The target is the CMP/dCMP-type deaminase domain of mouse single-stranded DNA cytosine deaminase.

Target sequence: GRHETYLCYVVKRRDSATSCSLDFGHLRNKSGCHVELLFLRYISDWDLDPGRCYRVTWFTSWSPCYDCARHVAEFLRWNPNLSLRIFTARLYFCEDRKAEPEGLRRL

Starting nanobody, numbered sequentially: DVQLVESGGGLVQPGGSLRLSCAASGFISSIITEGWFRQAPGKEREFIGAIHPDVPIEFYAVSEWGRFTISRDNSKNTLYLQMNSLRPEDTAVYYCAASLSELAFDEDDYDYWGQGTLVTVSS

The predicted pose of the binder on its target:
């Protein structure tokens, strides 16, 4: 399973090639919460200007699990001024799900 | 149903650039995720990256960081792969793929596949 996942992130404004990152850092998973969802909580507390577009870049040790990926997509639907680019070292490993078809387990 | 046709492959020198295209046709309103894979001779097909057409999410294998960019022209229903700083190790057949799933990282998540376009990186 995913015992130790890391997420490194950069948040920038998309409107200028000269814009500096607004923030960069890293997150580690906590008991009962994947790093993807921790980031969504974190950025929800930001006072981002709804009239400006922002790009979030993630570097992750593992791909988001299926449920996290759905939550992220839904979050972006509700926050159209954000865009997300994910770079992952390893494909998703599907141990968090209870469905056991062989194909799903290899994700 | 859904048809995917890749183009833009060919011979390129190391350090060069190439842009691949994937035109989608048919019942494309069902597509949720579009991506690129490649397969070098004698190797398994490997994930390069994918894009979600409805939300601004891009996903890449980290090994391609800084060299490859996926984009889409929704008015033409065309997916692109821009490849820069090409190396001989990038020689492979490149495949476009489409998924009915929200986010897809593995080839088993993809429902429709193109025929592939060959990219050869050689001096």
């Amino acid at each position: 399973g995913r015992h130790e996942t890391y997420l490194c992130y950069v948040v920038k404004r998309r409107d200028s090639a000269t814009s500096c990152s607004l923030d960069f850092g890293h997150l580690r998973n906590k008991s009962g919460c994947h790093v993807e969802l921790l980031f969504l909580r974190y950025i929800s507390d930001w006072d981002l200007d709804p009239g400006r577009c922002y790009r979030v870049t993630w570097f992750t040790s593992w791909s988001p699990c299926y449920d996290c990926a759905r939550h992220v997509a839904e979050f972006l639907r509700w926050n159209p001024n954000l865009s997300l680019r994910i770079f992952t070292a390893r494909l998703y490993f599907c141990e968090d799900r209870k469905a056991e078809p062989e194909g799903l387990r290899r994700l | 149903d859904v048809q995917l046709v890749e183009s833009g492959g060919g011979l390129v020198q190391p350090g060069g650039s190439l842009r691949l295209s994937c035109a989608a046709s048919g019942f494309i309103s069902s597509i949720i995720t579009e991506g690129w894979f490649r397969q070098a001779p004698g190797k398994e097909r490997e994930f390069i990256g994918a894009i979600h057409p409805d939300v601004p999410i891009e996903f890449y294998a980290v090994s391609e960081w800084g060299r490859f960019t996926i984009s889409r022209d929704n008015s033409k229903n065309t997916l692109y792969l821009q490849m820069n700083s090409l190396r001989p190790e990038d020689t492979a057949v490149y495949y476009c793929a489409a998924s009915l799933s929200e986010l897809a990282f593995d080839e088993d998540d993809y429902d429709y596949w193109g025929q592939g376009t060959l990219v050869t990186v050689s001096s």

All structures and outcomes here are computed predictions, untested by experiment.

Suppose E102D and D109E were present. Would this nanobody become a poorer binder?

Prediction: No, about as good as before, so the starting design remains the baseline. In CDR3, the shorter D102 keeps the salt bridge to target R77 but stops packing against R70. The longer E109 reaches target R106, and these changes may offset each other.

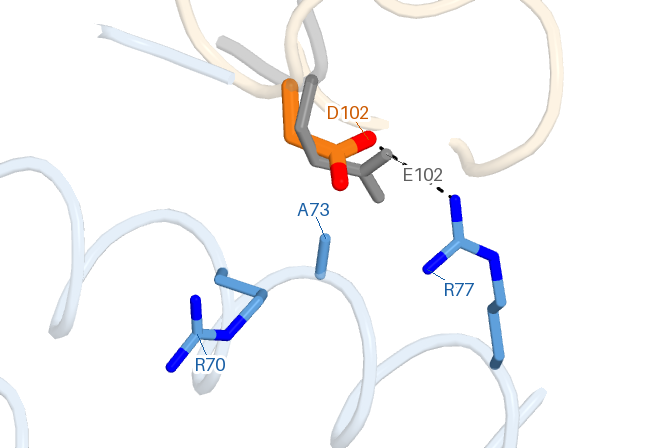
E102D near target R70, A73 and R77, with the old side chain gray, the new one orange and target residues blue. Each close-up shows one of several predicted models, with close polar atoms joined by dashes; some don't hold up in repeat predictions, and the text doesn't count them.

How does the P56Y and D106Y variant compare with the baseline in affinity?

Prediction: It matches closely, and neither mutation is kept. In CDR2, Y56 preserves proline's contact with target S83 and its backbone hydrogen bond to L84. Binder Y106 only grazes the target, and the nanobody shifts, losing some framework contacts.

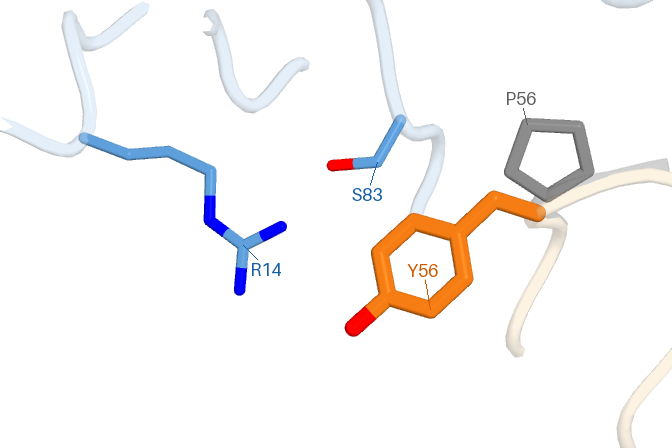
P56Y near target R14 and S83, with the old binder overlaid on the new pose.

What is the binding outcome of I57L, A104P and D106Y?

Prediction: A large improvement, and all three enter the baseline. Binder L57 keeps target L76 and trades A73 for V72, L84 and I86, a hydrophobic patch between helix and strand. Where binder D106 hardly made contact, tyrosine lies against target Y92, F93 and R97. Position 104 makes no lasting contact before or after. Better packing plausibly explains the gain, though no mutation can be credited alone.

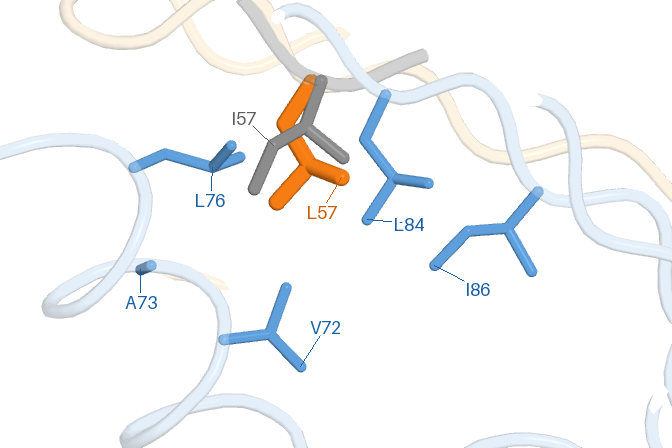
I57L among target V72, A73, L76, L84 and I86.

Would P53T and P56Y hurt how this binder sticks to the target?

Prediction: No, they should help, and both are carried forward. Binder position 53 still has no steady partner, and Y56 repeats proline's contacts with target S83 and L84. Nearby, binder D54 gains a salt bridge to target R77. Replacing two prolines may let CDR2 settle differently.

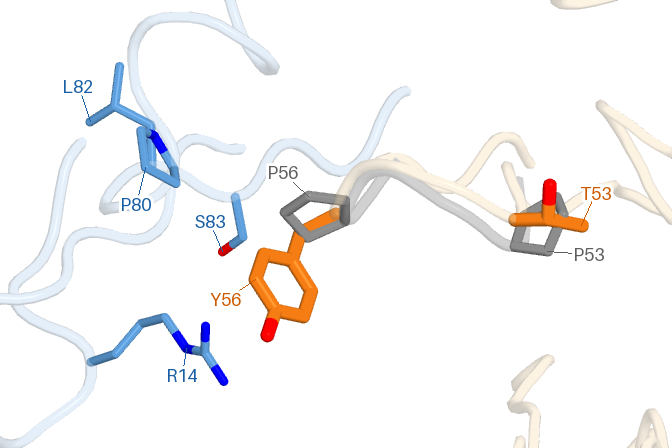
P56Y and P53T with target R14, P80, L82 and S83.

Is F105Y with D109E an upgrade?

Prediction: No, a severe downgrade, so the baseline stands. Binder F105 had rested against target S63, P64 and L91, while D109 bonded to target Y66 and R97. The variant cannot be placed reliably, so its contacts offer no explanation.

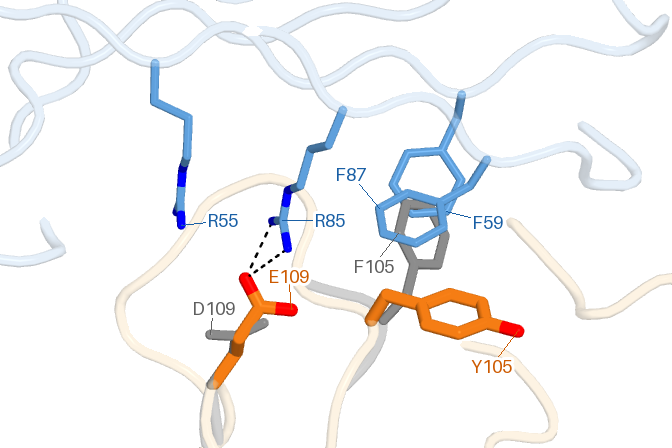
F105Y and D109E with target R55, F59, R85 and F87, the old binder overlaid on the new pose.

Suppose Y106G and D109E were present. Would the binder be poorer?

Prediction: Yes, poorer, and the step is discarded. Glycine gives up the tyrosine's contacts with target L91 through C94 and R97. Binder E109 loses aspartate's hydrogen bond to target Y66 and salt bridge to R97. Either loss could contribute.

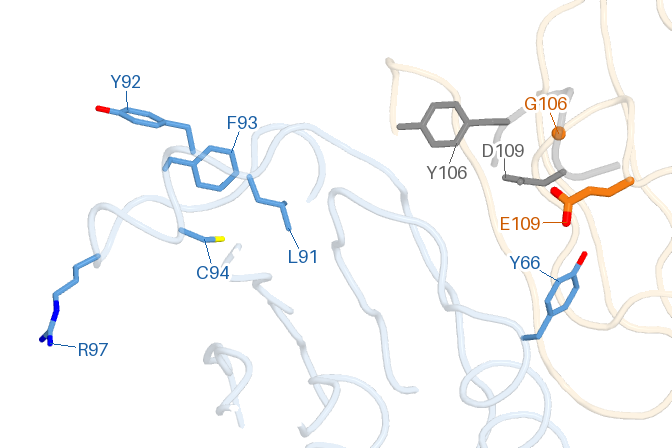
Y106G and D109E near target Y66, L91, Y92 and R97.

How does the H52W and V55I variant compare with the baseline?

Prediction: It falls short and is dropped. Binder H52 had brushed target A73 and R77, whereas tryptophan finds no stable partner. Binder I55 adds target A73 to its contacts, but L57 loses target V72, and F105 loses target S63 and P64. Extra bulk in CDR2 may disturb packing elsewhere.

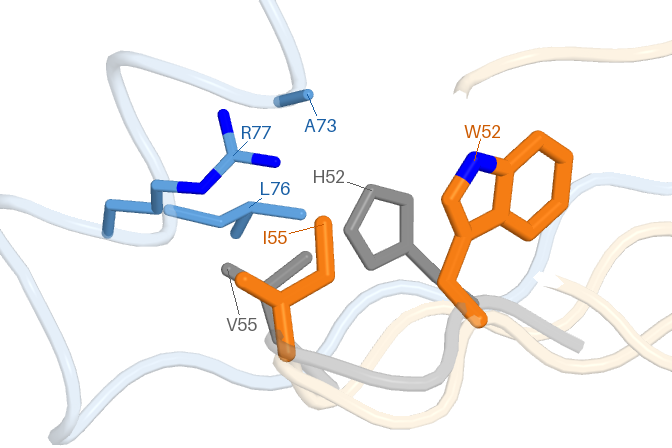
V55I and H52W beside target A73, L76 and R77.

What happens to binding with Y56M, L103F and Y106F?

Prediction: A large reduction, leaving the baseline unchanged. Binder Y56 had contacted target S83, L103 had skimmed target Y66 and A69, and Y106 had hydrogen-bonded to the target backbone at L91 through F93. Phenylalanine lacks tyrosine's hydroxyl, but with no dependable placement for this variant, the cause is unresolved.

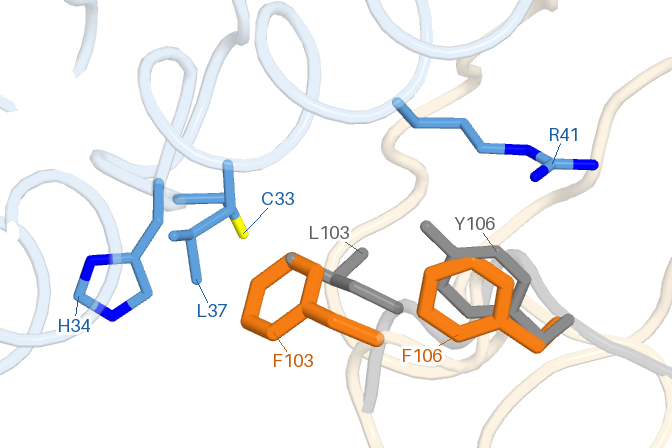
Y106F and L103F with target C33, H34, L37 and R41, the old binder overlaid on the new pose.

Would S101R and L103M weaken the binder's hold?

Prediction: No, they should strengthen it, and both join the baseline. Binder R101 lies against target Y66, where serine had no steady contact. Leucine at 103 had only skimmed the surface, but methionine nestles among target P64, A69, V72 and I86. Its flexible, unbranched chain may suit this nonpolar patch, although the two mutations are not tested separately.

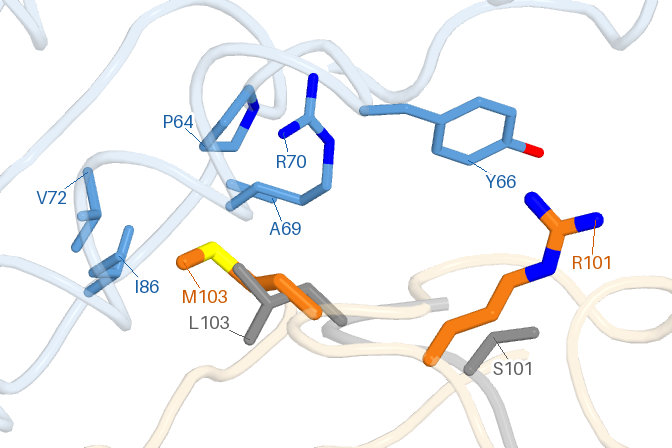
L103M and S101R among target P64, Y66, A69, V72 and I86.

Is D54N with D108S an upgrade?

Prediction: No, more of a sidegrade, and it is not adopted. Neutral N54 loses the salt bridge to target R77, and S108 gives up faint contacts with target C94 and R97. These interactions seem dispensable, or are offset by new packing from binder F59 and W65.

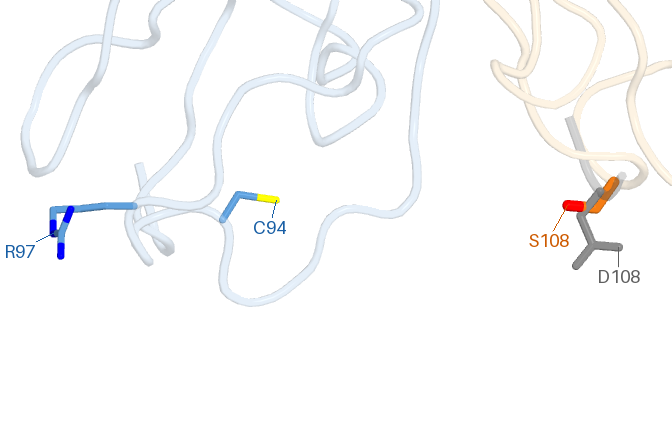
D108S near target C94 and R97.

Suppose the binder carried F59I and M103Y. Would it bind more poorly?

Prediction: Yes, so the baseline holds. Binder I59 gains packing against target I86 and T88, but Y103 merely grazes target A69, abandoning the patch methionine occupied. A rigid, hydroxyl-bearing ring may fit poorly there, though F59I could share responsibility.

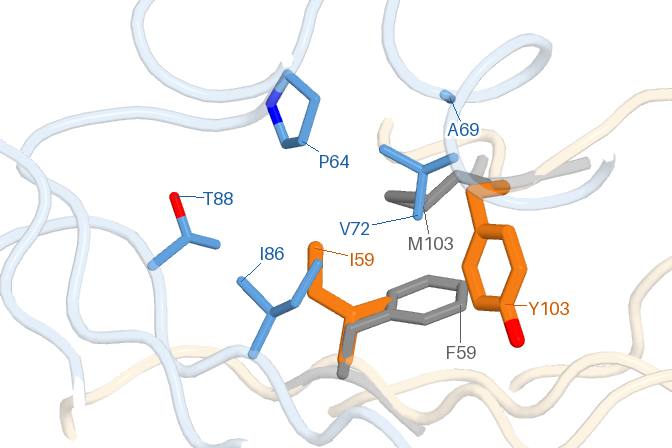
M103Y and F59I with target P64, A69, V72, I86 and T88.

How does the Y56R and D109E variant compare with the baseline?

Prediction: It falls far short and is set aside. The mutations put a charge where binder Y56 met target S83 and lengthen the acid that paired with target R97. No trustworthy binding arrangement emerges to show which matters.

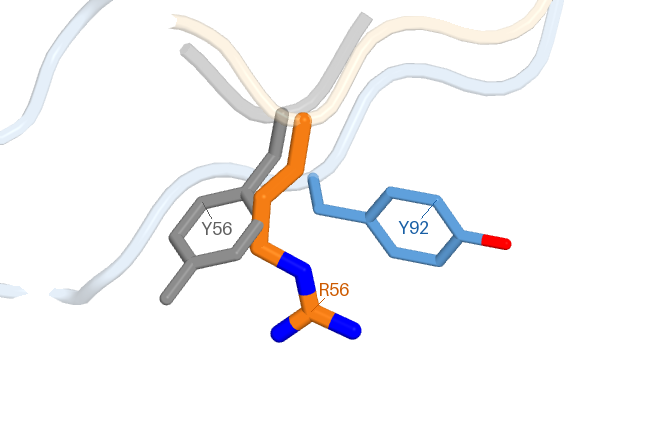
Y56R with target Y92, the old binder overlaid on the new pose.

What is the binding outcome of D54N and Y106G?

Prediction: No meaningful shift, and the baseline stays. The binder loses its D54 salt bridge to target R77, its Y106 contacts with target S63, L91, Y92 and R97, and its D109 bridge to R97. The small packing gains elsewhere do not readily explain this tolerance, which suggests Y106 is not essential in this setting.

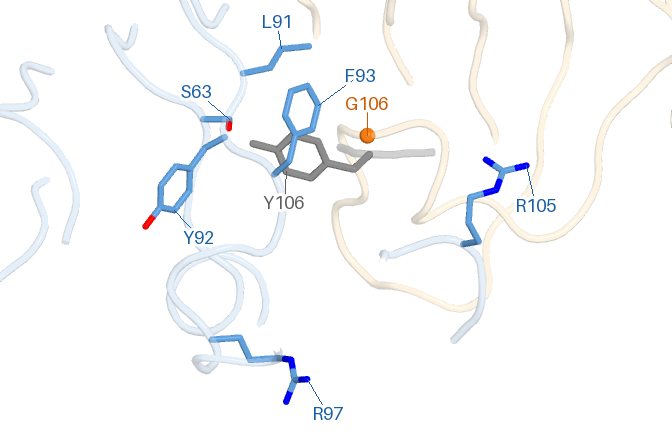
Y106G near target S63, L91, Y92, F93 and R97.

Would Y106W and D109W hurt binding?

Prediction: Yes, they are expected to hurt, and neither is kept. Binder W106 retains target L91 and Y92, while W109 trades the salt bridge to target R97 for packing around Y66 and A99 through P101. Meanwhile, binder M103 loses target P64 and V72, so the large rings may pull CDR3 from a better fit.

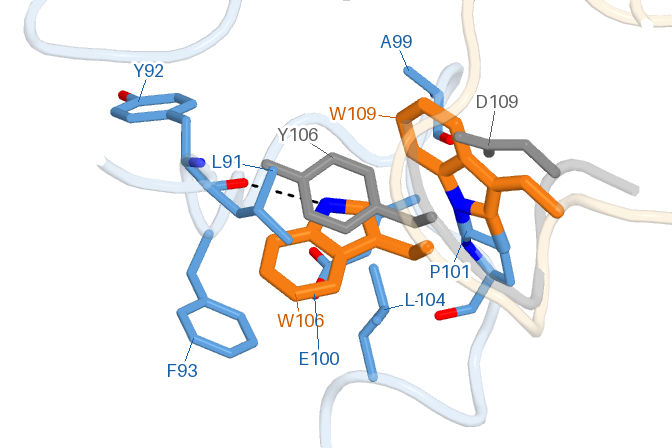
Y106W and D109W with target L91, Y92, F93, A99 and L104.

The best design carries P53T, P56Y, I57L, S101R, L103M, A104P and D106Y, and is predicted to bind far better than the start, with a confidently modelled interface.

Final sequence: DVQLVESGGGLVQPGGSLRLSCAASGFISSIITEGWFRQAPGKEREFIGAIHTDVYLEFYAVSEWGRFTISRDNSKNTLYLQMNSLRPEDTAVYYCAASLREMPFYEDDYDYWGQGTLVTVSS

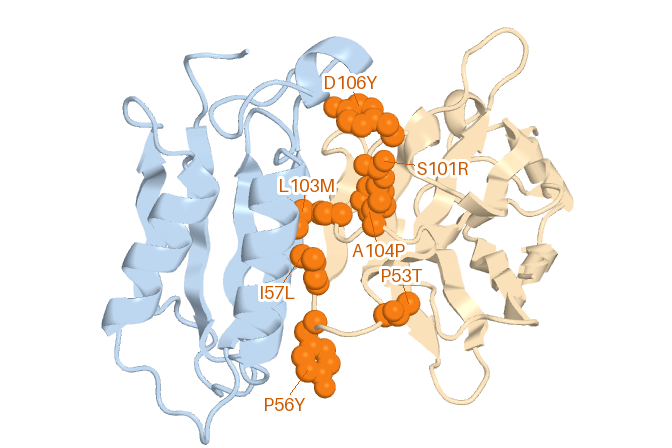
The final complex, with the target pale blue, the binder pale orange and mutated side chains as orange spheres.

The predictions favor a binder whose backbone pairs with the target strand at L84, I86 and T88, using positions 56, 58, 60 and 62, while framework W65 covers target F59 and F87. Alongside, they favor leucine at binder 57 and methionine at 103 against the hydrophobic surface between helix and strand, with F105 against target P64 and L91.

Around this core, the preferred binder has tyrosines at 56 and 106, arginine at 101, and acids at 54, 102 and 109 facing target R77 and R97, although D54 and Y106 can be replaced together at little predicted cost.

The predictions argue against aromatic rings at binder 103, methionine or arginine at 56, and added bulk at 52 and 55, at 105, or at 106 and 109. Even D109E, tolerated at first, accompanies a loss in each later step that includes it. All these mutations come in combinations, so each warning is an inference.